The binder covers a mixed surface on a DUF1971 domain-containing protein from Sphingorhabdus profundilacus, made up of short helical stretches, strands and the loops between them. Aromatic and aliphatic side chains lie there among charges of both signs. All structures and binding outcomes described here are computational predictions, not experimental measurements.

The target, possibly one domain of the full protein: MSCAVWRDYGHIPSDDFLMSHVQGYTLPVNAACYRTLGPWNTDEIPTGLKGQHQLKAGSWAVIKILSGKIDFVWDDESAKPAITLEARMELTVPPLVLHHLVPDGPVAMTLSFYREGQTV

The starting 66-residue minibinder: QLKLNATIELEGGTKGEYVQALQEFEAKMFGFGPDTQEEADRIQRKFRRDLKKTFKNVKLNYSVEF

Mutations always refer to the binder. The starting design, which the model could not place reliably on the target, was the first running best.

## Candidate 1: Glu24Lys + Ala27Ser

Both positions lay in the binder's first helix and had no known contacts. The candidate ranked worse than the start. Its placement was also uncertain, leaving no structural explanation.

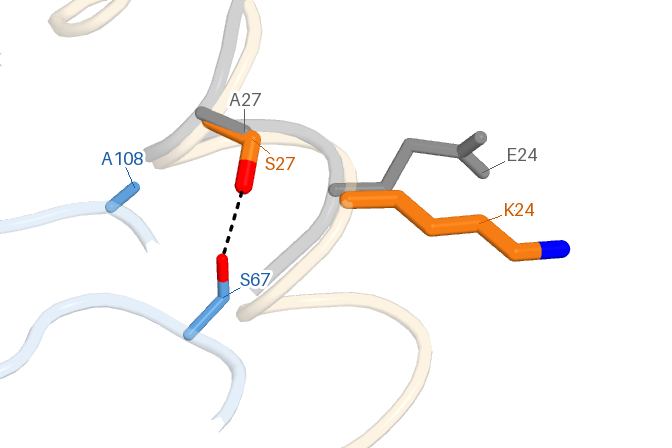
Glu24Lys + Ala27Ser near target Ser67 and Ala108, with old side chains in gray, new ones in orange and target residues in blue. Throughout, dashed lines are the polar contacts of just the one model drawn; the text goes by what most predictions agree on, which may be fewer bonds.

## Candidate 2: Gln23Asp + Glu39Leu

Gln23 in the first helix became acidic, and Glu39 in the second became hydrophobic. Neither had an established partner. This pair came out behind in the prediction, again without a dependable pose to interpret.

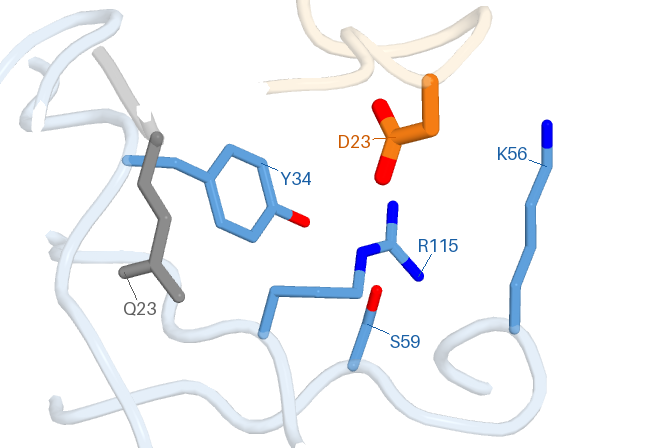
Gln23Asp, shown with target Tyr34, Lys56, Ser59 and Arg115.

## Candidate 3: Phe30Trp

This enlarged an aromatic residue in the first helix whose contacts were still undefined. The ranking stayed about level. The binder still found no settled position, and the start remained the running best.

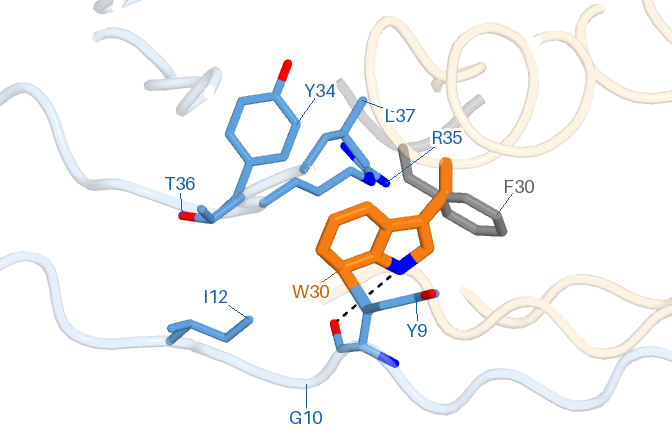
Phe30Trp, shown with target Tyr34, Arg35, Thr36 and Leu37.

## Candidate 4: Gly33Leu

Gly33, in the loop after the first helix, had no side chain and no assignable contacts. The mutant ranked better and became the running best. The model now placed the binder, with Leu33 against target Tyr34 and its backbone hydrogen-bonded to target Lys56. Leucine probably supplied a hydrophobic anchor on the tyrosine ring, and may also have restrained a flexible loop.

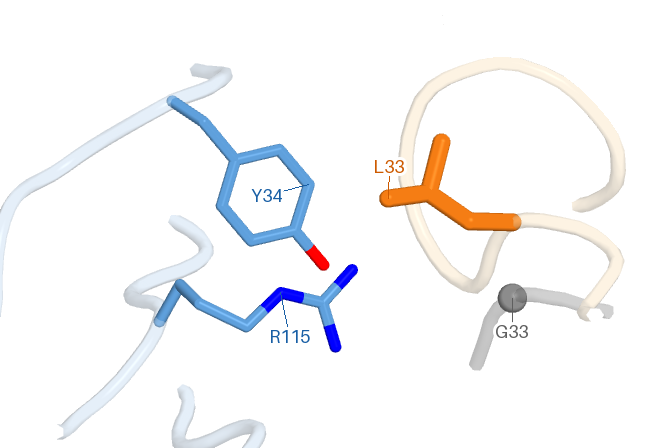
Gly33Leu, shown with target Tyr34 and Arg115.

## Candidate 5: Glu11Arg + Gly13Ile

Neither of these loop residues had a consistent contact with the target. The candidate was far less likely to bind, by the model, and lost its defined pose. Contacts do not explain this, though removing a glycine might have strained a turn in the binder.

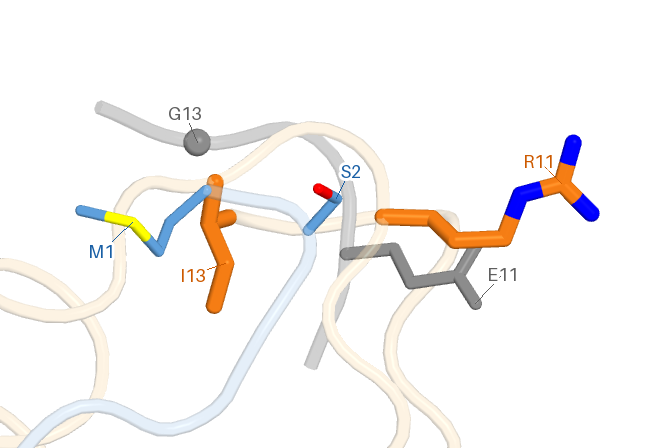
Glu11Arg + Gly13Ile laid onto the earlier pose, with target Met1 and Ser2.

## Candidate 6: Gln23Asn + Gly31Met

In the first helix, Gln23 had hydrogen-bonded to target Trp40 and rested against both it and Pro46. Gly31 had made a backbone hydrogen bond to target Tyr34. The modelled interface improved greatly, and both mutations were carried forward.

The pose shifted. Asn23 stayed against target Trp40 and hydrogen-bonded to the backbone of Glu44, while Met31 nestled among target His53, Leu55 and Phe113. Binder Phe32 gave up its contacts with target Leu49, His53 and Leu55. Binder Phe30 took over the backbone bond to Tyr34, and both it and binder Gln1 now lay against that residue. A flexible, nonpolar methionine plausibly suited this largely hydrophobic hollow, but neither mutation was tested alone.

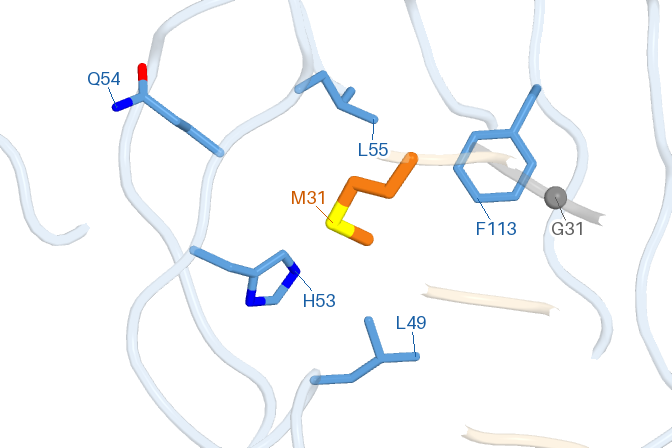
Gly31Met, shown with target Leu49, His53, Gln54, Leu55 and Phe113.

## Candidate 7: Glu24Ile + Leu33Ile

Binder Glu24 had lain against target Pro46 and Thr47, hydrogen-bonding to the backbone of Thr47 and Gly48. Leu33 had touched target Tyr34 and Arg115 and kept its backbone bond to Lys56. The double mutant ranked far worse, and no reliable pose remained. Isoleucine cannot make glutamate's side-chain hydrogen bonds, and it branches closer to the backbone than leucine, so either change could have been responsible.

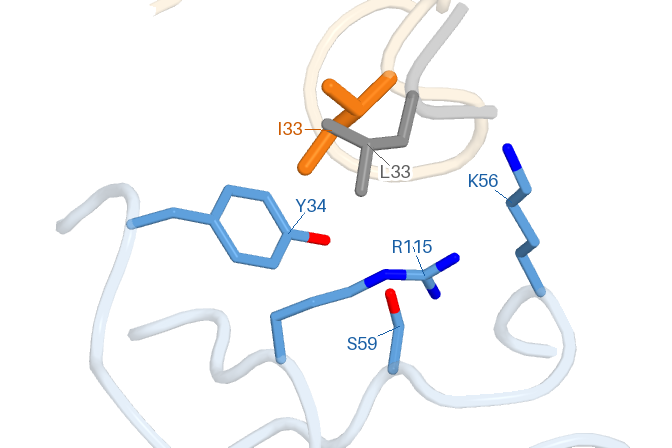
Leu33Ile laid onto the earlier pose, with target Tyr34, Lys56, Ser59 and Arg115.

## Candidate 8: Phe30Trp

In the running best, binder Phe30 sat against target Tyr34, Arg35 and Phe113, with a backbone bond to Tyr34. The tryptophan version was predicted to bind more weakly. It kept those contacts and reached target Leu37, and binder Phe32 gained a backbone bond to target Lys56. However, binder Gln1 left Tyr34, and binder Asp35 lost its salt bridge to Lys56. The larger ring may have nudged its neighbors out of place, a cost that would not have shown in the unplaced starting design.

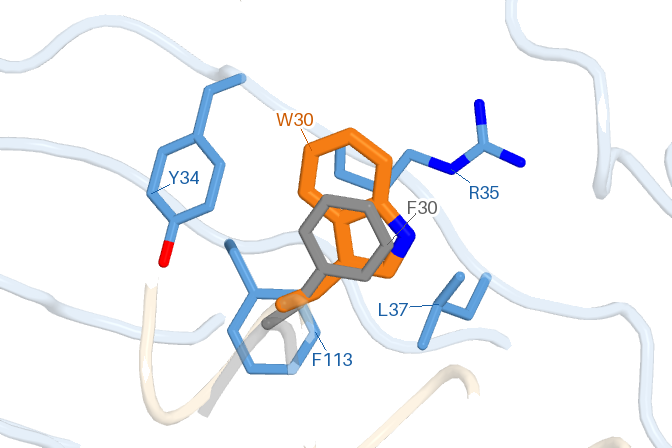
Phe30Trp, shown with target Tyr34, Arg35, Leu37 and Phe113.

## Candidate 9: Gln20His + Leu33Phe

Gln20, in the first helix, had touched target Pro46 and hydrogen-bonded to the backbone of Asp43, Ile45 and Thr47. Leu33 had rested on target Tyr34 and Arg115. This candidate fell far behind in the prediction and could not be placed with confidence. Either rigid ring may have fitted poorly where a more flexible side chain had been.

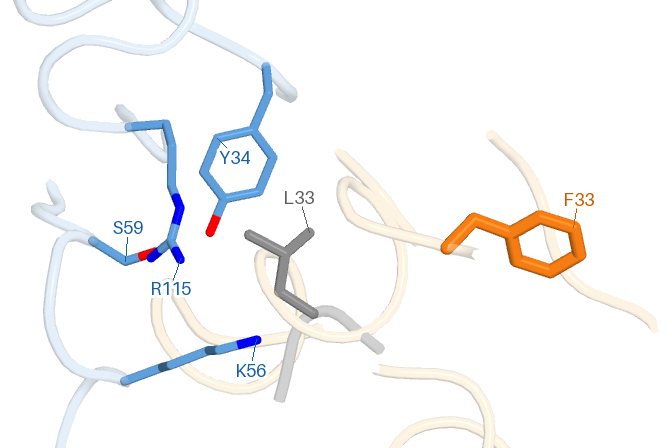
Leu33Phe laid onto the earlier pose, with target Tyr34, Lys56, Ser59 and Arg115.

## Candidate 10: Phe30Trp + Met31Val

Binder Phe30 had contacted target Tyr34, Arg35 and Phe113, and Met31 had contacted His53, Leu55 and Phe113. The modelled interface deteriorated sharply, and the pose became uncertain. Since Phe30Trp alone had cost less, valine probably added to the damage, perhaps by being too short to fill methionine's place.

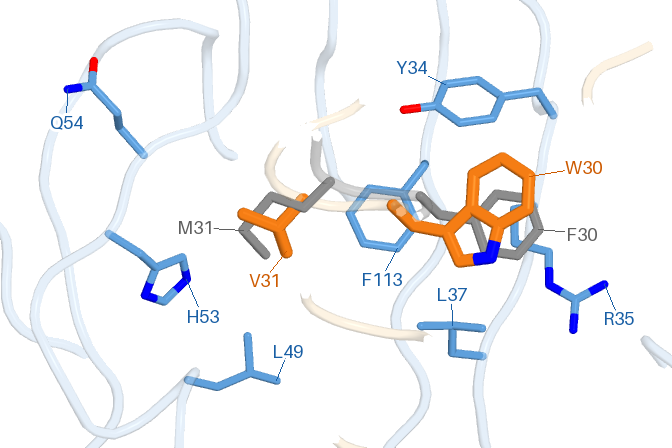
Phe30Trp + Met31Val, shown with target Tyr34, Arg35, Leu49, His53 and Phe113.

## Candidate 11: Gln20Val + Met31Ile

Gln20 had bonded to the target backbone around Pro46, while Met31 had occupied the hollow by target His53, Leu55 and Phe113. By the model, binding became much less likely, and no pose held. Both replacements branch next to the backbone, which helices tolerate poorly, and isoleucine lacks methionine's reach. Their effects could not be separated.

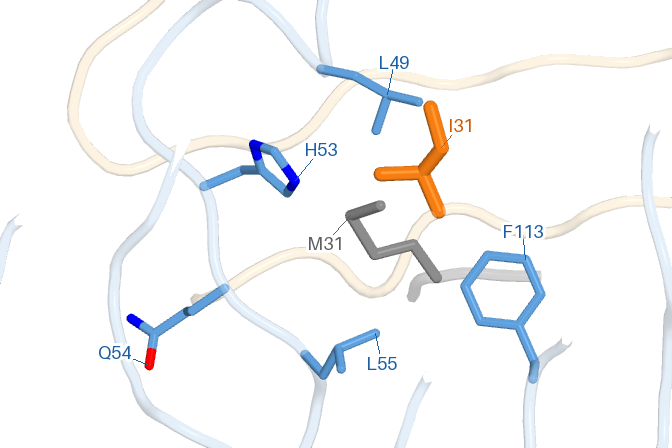
Met31Ile laid onto the earlier pose, with target Leu49, His53, Leu55 and Phe113.

## Candidate 12: Leu33Glu

This put an acid where binder Leu33 had lain against target Tyr34 and Arg115. It ranked far worse. Yet Glu33 kept the Tyr34 contact and the backbone bond to target Lys56, while adding hydrogen bonds to Tyr34 and Ser59 and a salt bridge to Arg115. These bonds may not have repaid the cost of stripping water from a carboxylate and losing leucine's nonpolar surface.

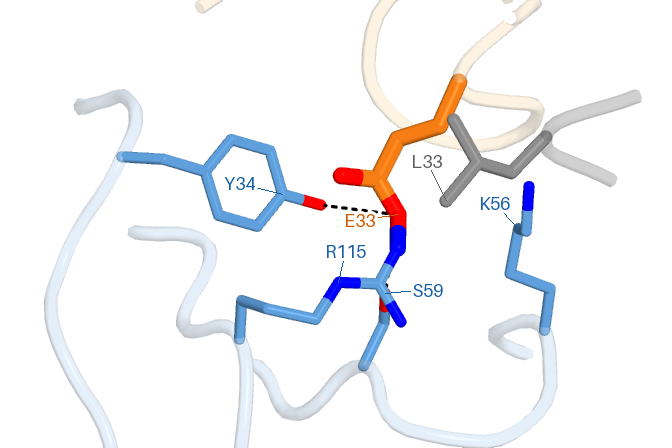
Leu33Glu, shown with target Tyr34, Lys56, Ser59 and Arg115.

## Candidate 13: Leu33Gln

The same leucine, on target Tyr34 and Arg115, became a neutral amide. Predicted binding was much weaker. Gln33 hydrogen-bonded to target Tyr34 and Ser59 and retained the Tyr34 packing and Lys56 backbone bond, but lost Arg115. Together with the glutamate result, this suggested that the problem was polarity rather than charge alone.

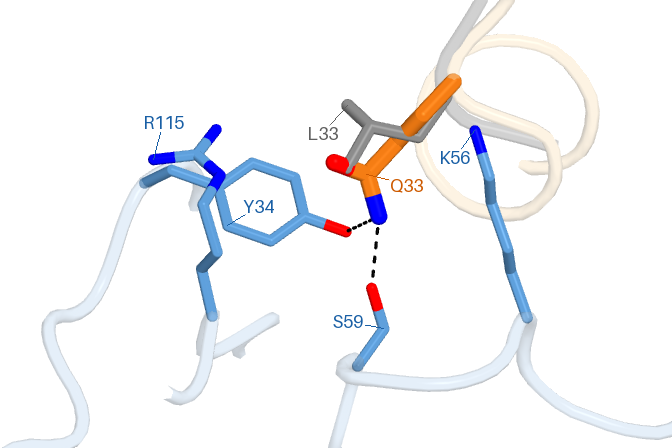
Leu33Gln, shown with target Tyr34, Lys56, Ser59 and Arg115.

## Candidate 14: Glu24Lys

This reversed the charge of binder Glu24, which had touched target Pro46 and Thr47 and bonded to the backbone of Thr47 and Gly48. The candidate came out behind in the prediction. Lys24 kept only the Pro46 contact. A carboxylate can accept hydrogen bonds from backbone NH groups and lysine's amine cannot, which likely explained the loss.

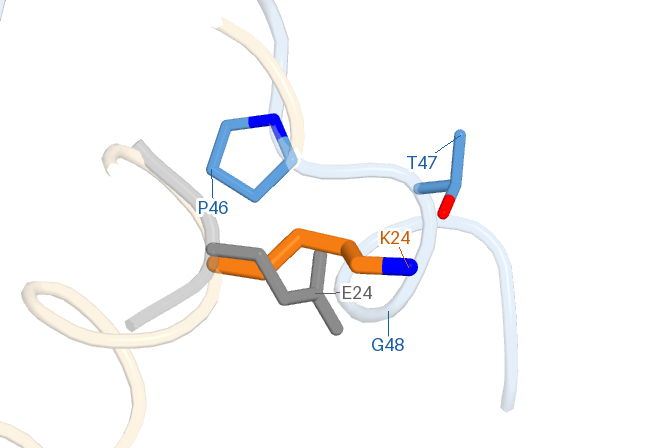
Glu24Lys, shown with target Pro46, Thr47 and Gly48.

## Candidate 15: Gln20Leu + Glu26Arg

Gln20 had touched target Pro46 and bonded to the backbone of Asp43, Ile45 and Thr47. Glu26, in the same helix, had formed a salt bridge with target Arg35 and leaned on Leu37. The pair was predicted to bind more tightly and joined the running best.

Leu20 now lay against target Glu44, without the old hydrogen bonds, and Arg26 sat near the like charge of target Arg35. These contacts do not explain the gain. Leucine's strong preference for helices may have helped, but neither mutation could be credited separately.

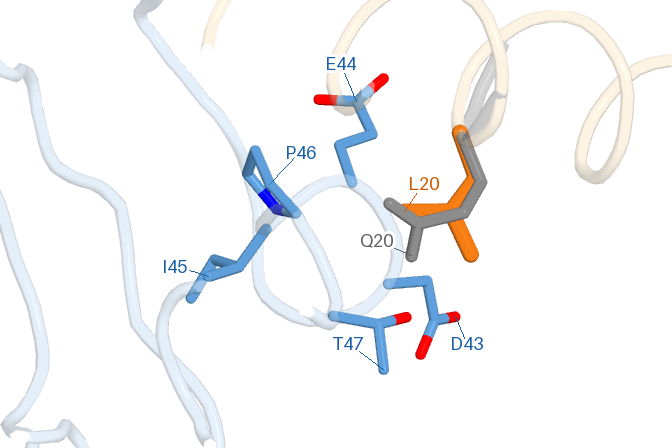
Gln20Leu, shown with target Asp43, Glu44, Ile45, Pro46 and Thr47.

## Candidate 16: Glu24Thr + Ala27Phe

Binder Glu24 had bonded to the backbone of target Thr47 and Gly48, and both it and Ala27 had touched Pro46. The candidate ranked far worse, with no trustworthy pose. Threonine may have been too short to keep those bonds, or phenylalanine too bulky beside the proline.

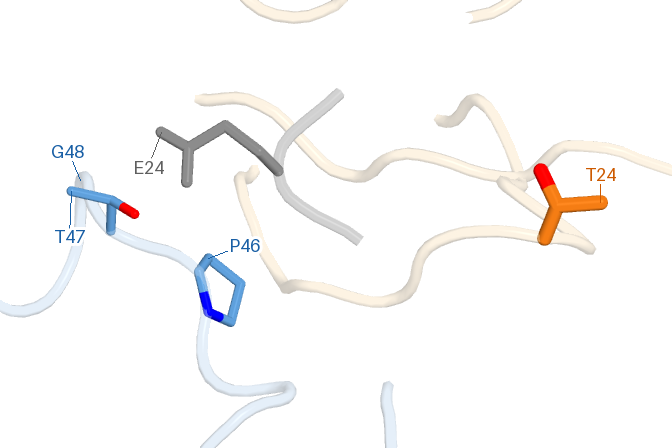
Glu24Thr laid onto the earlier pose, with target Pro46, Thr47 and Gly48.

## The final design and what the target favors

The overall best was candidate 15, carrying Gln20Leu + Gln23Asn + Glu26Arg + Gly31Met + Gly33Leu. It ranked far better than the start and had a confidently predicted interface.

Its sequence: QLKLNATIELEGGTKGEYVLALNEFRAKMFMFLPDTQEEADRIQRKFRRDLKKTFKNVKLNYSVEF

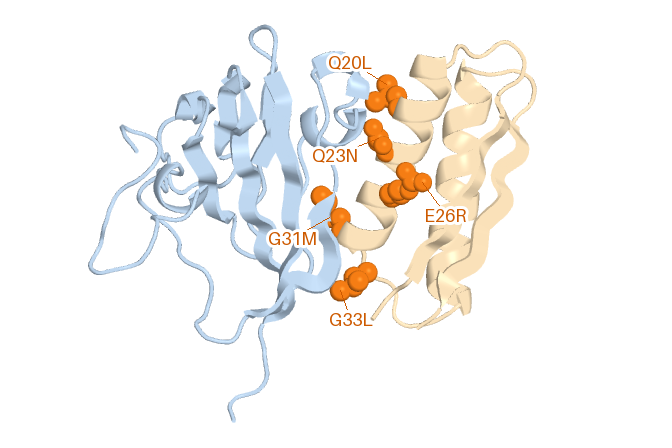
The final complex, with the target in pale blue, the binder in pale orange and side chains that differ from the start as orange spheres.

The predictions favored a hydrophobic cluster at the end of the binder's first helix and in the following loop. That meant phenylalanine at 30 against target Tyr34, Arg35, Leu37 and Phe113, a long, flexible methionine at 31 by His53, Gln54, Leu55 and Phe113, and leucine at 33 against Tyr34, Lys56 and Arg115. Backbone bonds to target Tyr34 and Lys56, and a salt bridge from binder Asp35 to Lys56, accompanied this cluster.

Earlier in the helix, the model favored glutamate at 24, accepting hydrogen bonds from the backbone of target Thr47 and Gly48. Binder Asn23 met target Trp40, Glu44 and Pro46, the small Ala27 lay against Pro46, and Val19 and Leu20 covered Glu44, though none of these was shown to be necessary on its own.

The clearest things to avoid, by the model, were glutamate or glutamine at binder position 33, lysine at 24 and tryptophan at 30. Valine or isoleucine at 31, isoleucine or phenylalanine at 33 and bulk at 27 were suspect, but appeared only in pairs. On this surface, extra hydrogen bonds or a salt bridge were no guarantee of tighter predicted binding.